# A nanobody against Streptomyces DNA recombination-mediator protein A

Target, DNA recombination-mediator protein A from Streptomyces: MRQVAITGTRSTGHRSLDAYGDLFMTYLGPFADDAHFFIGGASGIDSMALLWLAGNTAAELTVVVPGTVDQQPADARQAIARARDRIKQVVELKATELGTPAYHARNRWMVDHASMTIGFPHAIEPSTGTWQTLDYTAEQRKPRLIVPV

Starting nanobody, numbered sequentially along the chain: QVQLQESGGGLVQAGGSLRLSCAASERTLRGYVIGWFRQGPGKEREFAAAITWTRGKTYYADSVKGRFTISRDNDKNTVYLQMNSLKPDDTAVYYCAAFRGLFLEEVSDENEYKYWGQGTQVTVSS

Predicted complex (target, then binder):
Amino acid sequence: MRQVAITGTRSTGHRSLDAYGDLFMTYLGPFADDAHFFIGGASGIDSMALLWLAGNTAAELTVVVPGTVDQQPADARQAIARARDRIKQVVELKATELGTPAYHARNRWMVDHASMTIGFPHAIEPSTGTWQTLDYTAEQRKPRLIVPV
Amino acid sequence: QVQLQESGGGLVQAGGSLRLSCAASERTLRGYVIGWFRQGPGKEREFAAAITWTRGKTYYADSVKGRFTISRDNDKNTVYLQMNSLKPDDTAVYYCAAFRGLFLEEVSDENEYKYWGQGTQVTVSS
């Protein structure tokens, strides 16, 4: 079973939901029958990928948050709740402050538990957290697939 | 672009059974949710049952749970609604409906459904 970290932009309003569904079918679908995905509990790609994987695949799913689920944005909490019966584990890292170091630690945790990363950075706008995850994946000598959106 | 055709409606005595079919024209229903809605005399249309095509997960309104069973036949692109222990209150026009369920949408919300069949009448006599 392949262990796959997912990362991506929080800014997703520039494409339709159908476009994201097609991207996930193309780039997540080929792995899903024999994969465990690690997904952040953020807005944007994290939430949409969680919902898509939960509804359209039999993949194993772990959600990883830097603090607690209750500290996530409302839309991300709603996505986790909708997918609850498909989530194998929710990992709450219990950071005392939710700043950049906590989110970077969450990202490193996911990459450390994965054998590869699939990233969906914003094609135009900066996606600093997404690129921190992708850069760390390369530093760990793990393969990565980069799908700009 | 999905065309849906219901069949199997008719008259049945209370306590009886009936199986509705919904045939879809699409080459593949991957990613689709197929649902049944019904509208009784003088009532608003209401959700009865749904199935997700890819995973086969089923959903039922409380009023039909335990009596109705939704299923699918992948080879025929067809969804079935087996209706047992029918009551006069089950008398309605039954509509098959579909939408592309990409992100765990609420399957009982008729506003999610983009494609609709013409309906088939089910009449349950006392």

Every structure and effect on binding described here is a computed prediction, not a measurement.

## CDR2 and CDR3 around target G55 and N56

T52L+G101Y+E106D is predicted to boost binding greatly and becomes the reference, the best design so far and the parent of subsequent mutants. In CDR3, G101 only grazes target N56, whereas Y101 lies against target G55 and forms a backbone hydrogen bond to N56, replacing one from binder L102. A ring may suit the exposed helix surface at a glycine. Binder L52 brushes target G55, and D106 makes no lasting contact. Binder R30 also gains contact with target M25, R55 with target N56, and R100 a second salt bridge, to target D18. Y101 is a plausible contributor, but no substitution is isolated.

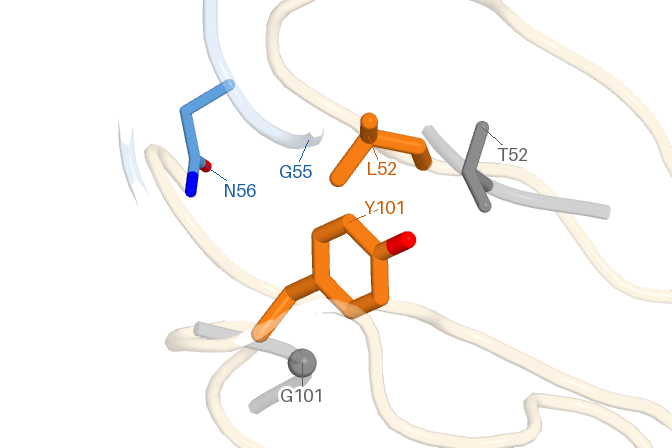
G101Y and T52L beside target G55 and N56, with old side chains gray, new ones orange and target residues blue. Here and below, any dashes link polar atoms that lie close in one sampled model; the text goes by what most predictions agree on, which may be fewer bonds.

R55K+L102V+E105H makes the modelled interaction much weaker. In the reference, binder R55 touches target N56, L102 meets target L17 and D18, and E105 grazes target R82. The mutant has no reliable placement, so the loss cannot be traced to a contact.

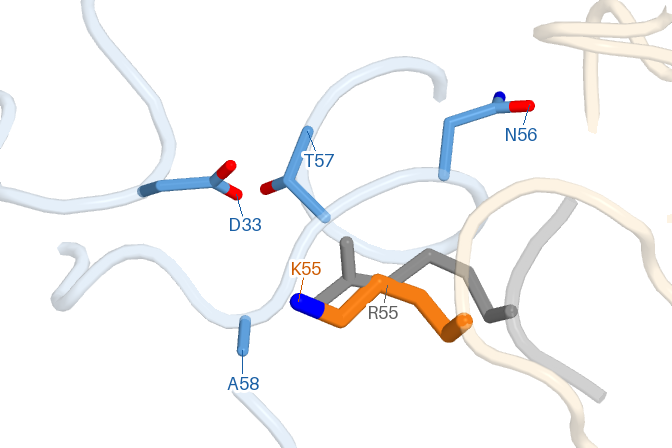
R55K with target D33, N56, T57 and A58.

## CDR3 across the target helices

R55F+F103W+L104K is predicted to impair binding. Binder W103 keeps the contacts of F103 with target L17, F24, M48, L51 and W52, and F55 touches target N56 and T57. Binder K104 gains a salt bridge to target D85 but loses leucine's contact with L51, while binder L102 leaves target L17. The new charge pair may not repay the lost hydrophobic contact.

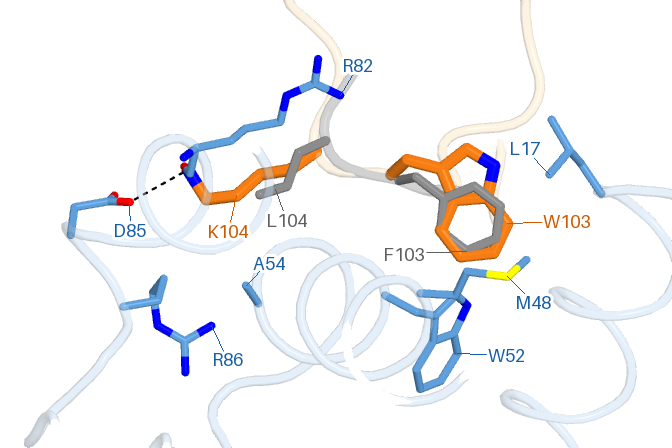
F103W and L104K with target L17, M48, W52, A54, R82, D85 and R86.

With R100Q+Y101L+L104I, predicted binding is sharply reduced and the pose is uncertain. Glutamine cannot reproduce the salt bridges from binder R100 to target D18 and D22. The mutant also removes the ring over target G55 and reshapes the side chain facing target L51, A54 and A83, so several causes are possible.

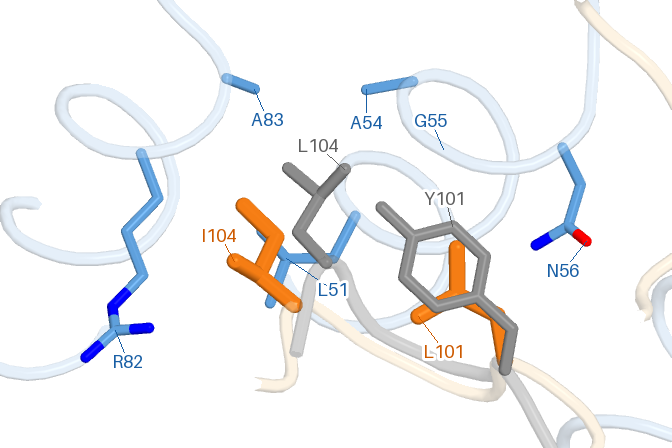
L104I and Y101L with target L51, A54, G55, N56, R82 and A83.

R55N+Y101W+L104G is predicted to be strongly deleterious, and no dependable complex emerges. Glycine removes the binder side chain that spans target L51, A54, G55, R82 and A83, and may loosen the loop. That makes it hard to judge tryptophan at binder position 101.

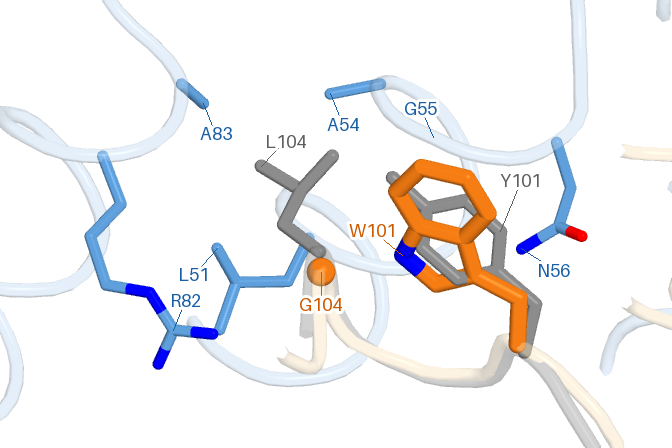
L104G and Y101W with target L51, A54, G55, N56, R82 and A83.

The modelled interaction gets far weaker with R55Y+Y101Q+L104I. Binder Q101 touches target N56 without the backbone hydrogen bond, and both it and I104 lose target G55. Binder I104 and F103 lose their backbone hydrogen bonds to target R82, and F103 leaves target F24. Binder Y55 and R30 gain hydrogen bonds to the target backbone at G29 and M25, but these apparently cannot offset a poorly seated CDR3.

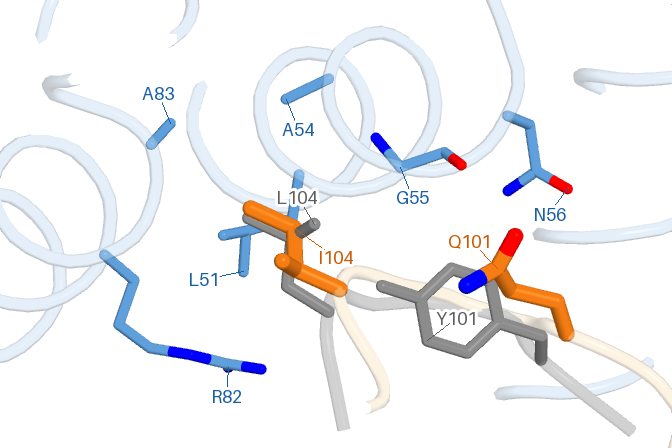
L104I and Y101Q with target L51, A54, G55, N56, R82 and A83.

R55N+L102N is predicted to diminish binding greatly. Short polar side chains replace the binder arginine beside target N56 and the leucine against target L17 and D18. Lost nonpolar surface could matter, though the pose is too uncertain to tell.

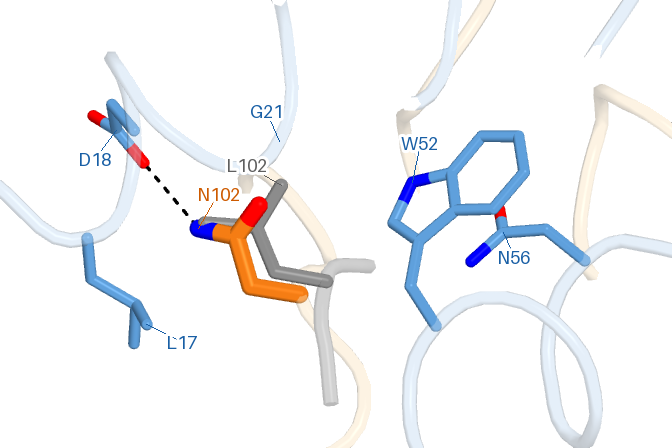
L102N with target L17, D18, G21, W52 and N56.

Predicted binding is much reduced by Y101G+E110L. Binder position 110 has no persistent target contact with either residue. Binder G101 loses target G55 and only skims N56, while L102 takes back the hydrogen bond to N56 and leaves target L17. This partial return to the starting arrangement supports a role for the tyrosine, although an indirect effect of E110L remains possible.

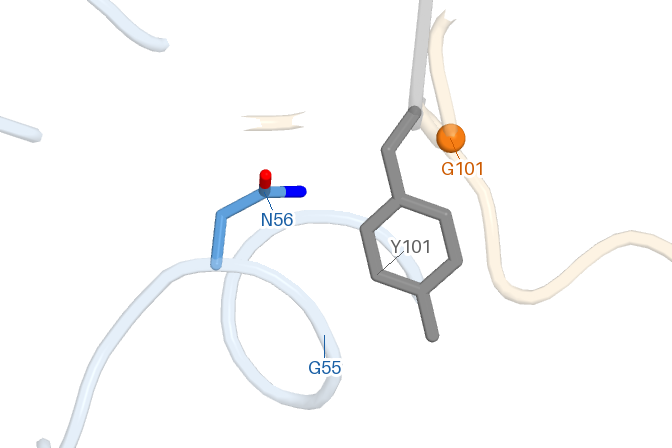
Y101G with target G55 and N56.

L102A+L104D is predicted to impair binding severely, leaving the nanobody without a well-defined position. Both leucines flanking binder F103 are gone. Alanine offers less surface to target L17, and aspartate would bring a charge toward nonpolar L51 and A54, which probably outweighs any attraction to target R82.

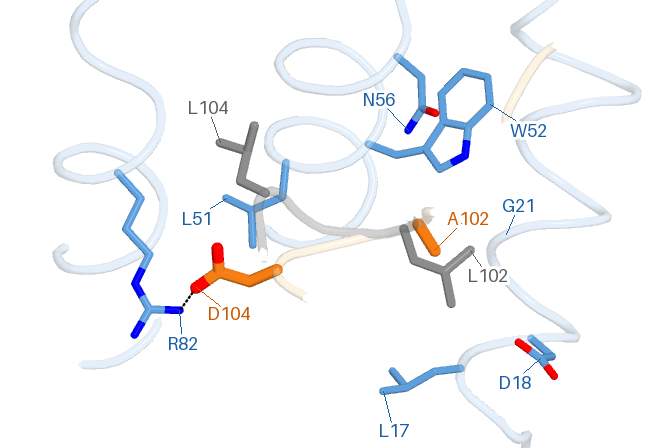
L104D and L102A with target L17, D18, G21, L51, W52, N56 and R82.

Y101T+E105L also leaves the modelled interaction much weaker, with no trustworthy pose. Threonine lacks the broad face that binder Y101 lays over target G55. Leucine removes a negative charge near target R82, although binder E105 makes only marginal contact there.

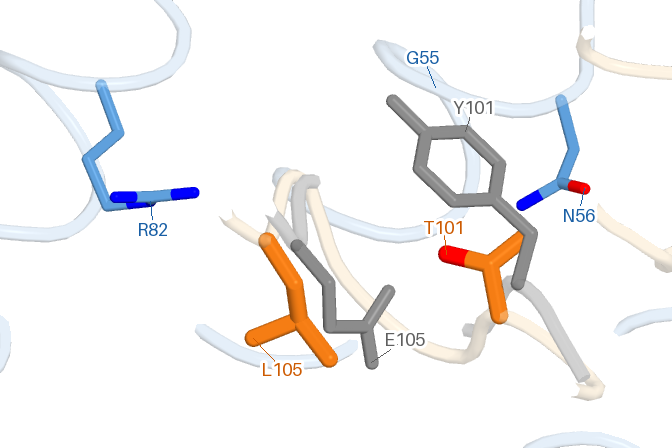
Y101T and E105L with target G55, N56 and R82.

R55N+L104Y+E105D is predicted to be deleterious. Binder Y104 keeps the leucine's contacts, reaches target R86 and hydrogen-bonds to target D85. Binder D105 still grazes target R82, while N55 has only a faint hold on target G55 and N56. The added contacts do not explain the decline, which could come from losing the arginine.

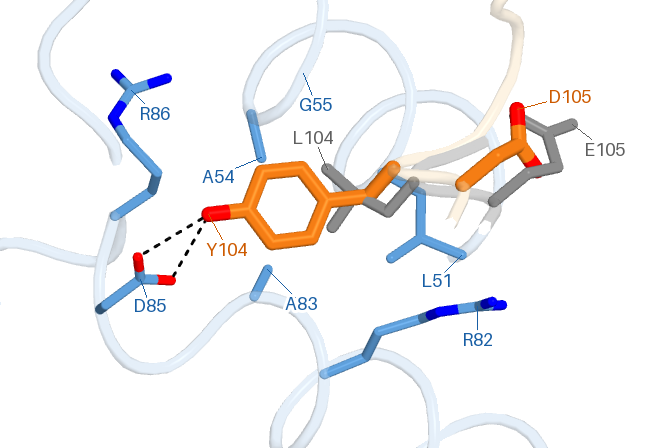
L104Y and E105D with target L51, A54, G55, R82, A83, D85 and R86.

## CDR1, CDR2 and the CDR3 core

For R30Y+F103I+E105H, predicted binding is greatly reduced, and the complex cannot be placed with confidence. Isoleucine is hydrophobic but probably too short to fill the target pocket that holds the ring of binder F103. The binder residues touching target M25 and R82 change too, so the cause is unresolved.

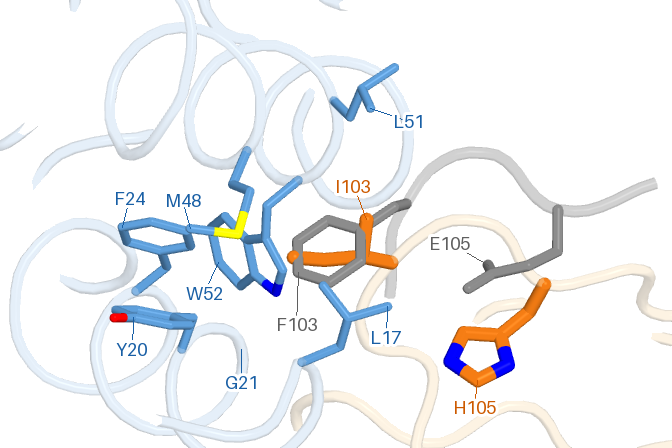
F103I and E105H with target L17, Y20, G21, F24, M48, L51 and W52.

R55H+R100N+L104F is predicted to diminish binding markedly and yields no credible pose. Asparagine at binder position 100 removes the charge that pairs with target D18 and D22, a plausible cost that cannot be separated from the other two substitutions.

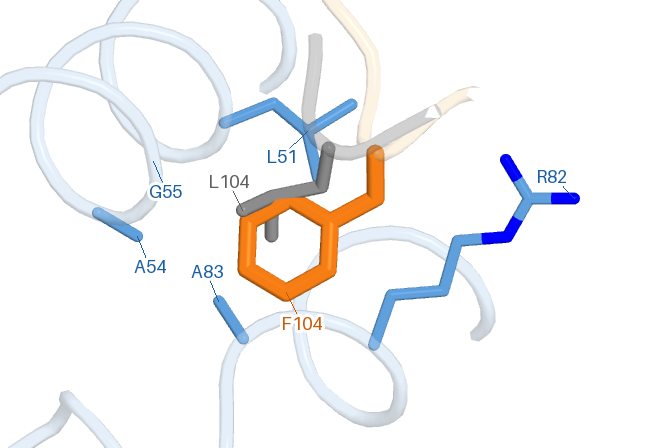
L104F with target L51, A54, G55, R82 and A83.

The modelled interaction becomes far weaker with R30Y+R55K+L102E. Binder E102 sits near target D18 and D22, where repulsion is likely, and binder R100 loses its salt bridge to D18. Binder Y30 and K55 keep neither arginine's contact, and F103 loses its backbone hydrogen bond to target R82.

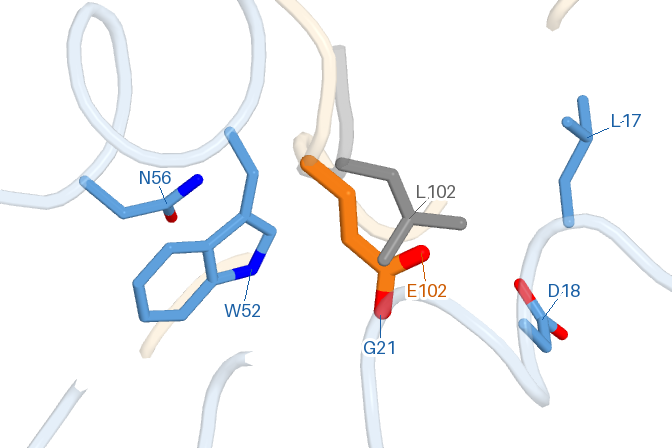
L102E with target L17, D18, G21, W52 and N56.

R30S+L104F is predicted to impair binding. Binder S30 no longer reaches target M25. Binder F104 retains the leucine's nonpolar contacts and adds target R86, but loses the backbone hydrogen bond to R82. Either loss could be responsible.

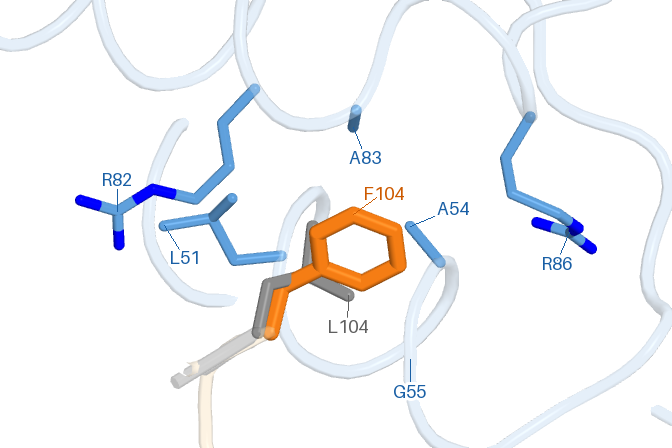
L104F with target L51, A54, G55, R82, A83 and R86.

R55Q+L102H+F103I is predicted to be highly deleterious, and its placement is unreliable. The ring is again missing from the target pocket, while the binder residues meeting target L17, D18 and N56 also change. The result fits a need for an aromatic at binder position 103 without establishing it.

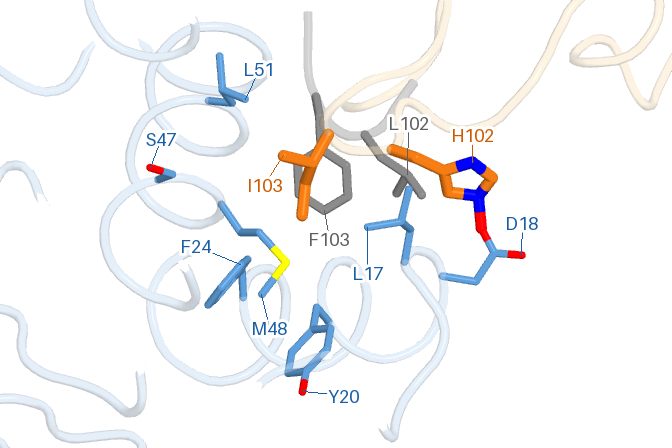
F103I and L102H with target L17, D18, Y20, F24, S47, M48 and L51.

F99M+F103Y is predicted to improve binding and becomes the reference. Binder position 99 has no stable target contact before or after. Y103 preserves the phenylalanine's contacts and adds hydrogen bonds to the target backbone at L17 and G21, although binder L102 loses target L17 and L104 loses target G55. The hydroxyl probably finds polar partners within a largely hydrophobic pocket, but M99 could contribute indirectly.

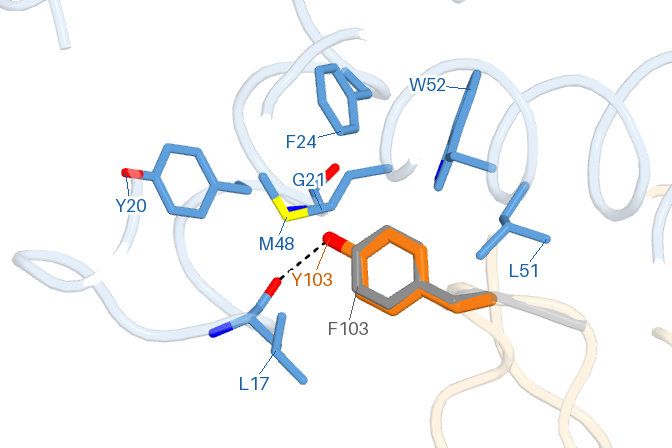
F103Y with target L17, Y20, G21, F24, M48, L51 and W52.

Y101G+Y103I greatly reduces predicted binding, and no convincing pose remains. It removes both the ring over target G55 and the ring and hydroxyl in the target pocket, consistent with these binder tyrosines anchoring the loop.

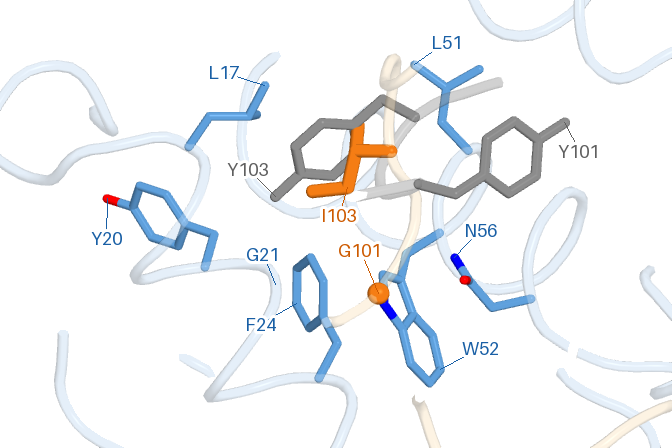
Y103I and Y101G with target L17, Y20, G21, F24, L51, W52 and N56.

## The interface as a whole

The best design carries T52L+F99M+G101Y+F103Y+E106D. It has a confidently modelled interface and is predicted to bind much more strongly than the starting nanobody.

Final sequence: QVQLQESGGGLVQAGGSLRLSCAASERTLRGYVIGWFRQGPGKEREFAAAILWTRGKTYYADSVKGRFTISRDNDKNTVYLQMNSLKPDDTAVYYCAAMRYLYLEDVSDENEYKYWGQGTQVTVSS

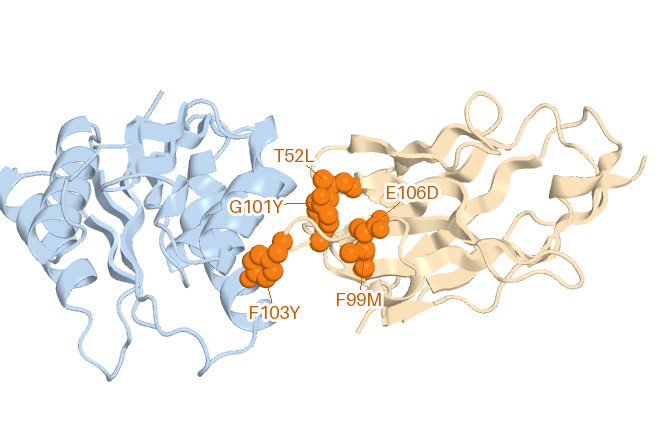
The final complex, with the target pale blue, the binder pale orange and side chains that differ from the start as orange spheres.

The predictions favor an interface carried by binder positions 100 to 104, though these preferences all come from combined substitutions. Position 103 does best as tyrosine, with its ring against target L17, F24, M48, L51 and W52 and hydrogen bonds to the target backbone. Tyrosine is also preferred at 101, over target G55, and arginine at 100, facing target D18 and D22. Leucine is favored at 102 and at 104, where it covers target L51, A54 and A83. The backbone of binder 103 and 104 should stay within hydrogen-bonding reach of target R82.

At the edges, the predictions favor keeping binder R30 against target M25 and R55 against target N56, T57 and A58, even though R55 lies near the like-charged target R86. They argue against negative charge at binder 102, losing the charge at 100, losing the rings at 101 or 103, and small or charged residues at 104. Larger side chains at 104 reach target D85 or R86, but no mutant carrying one improves predicted binding.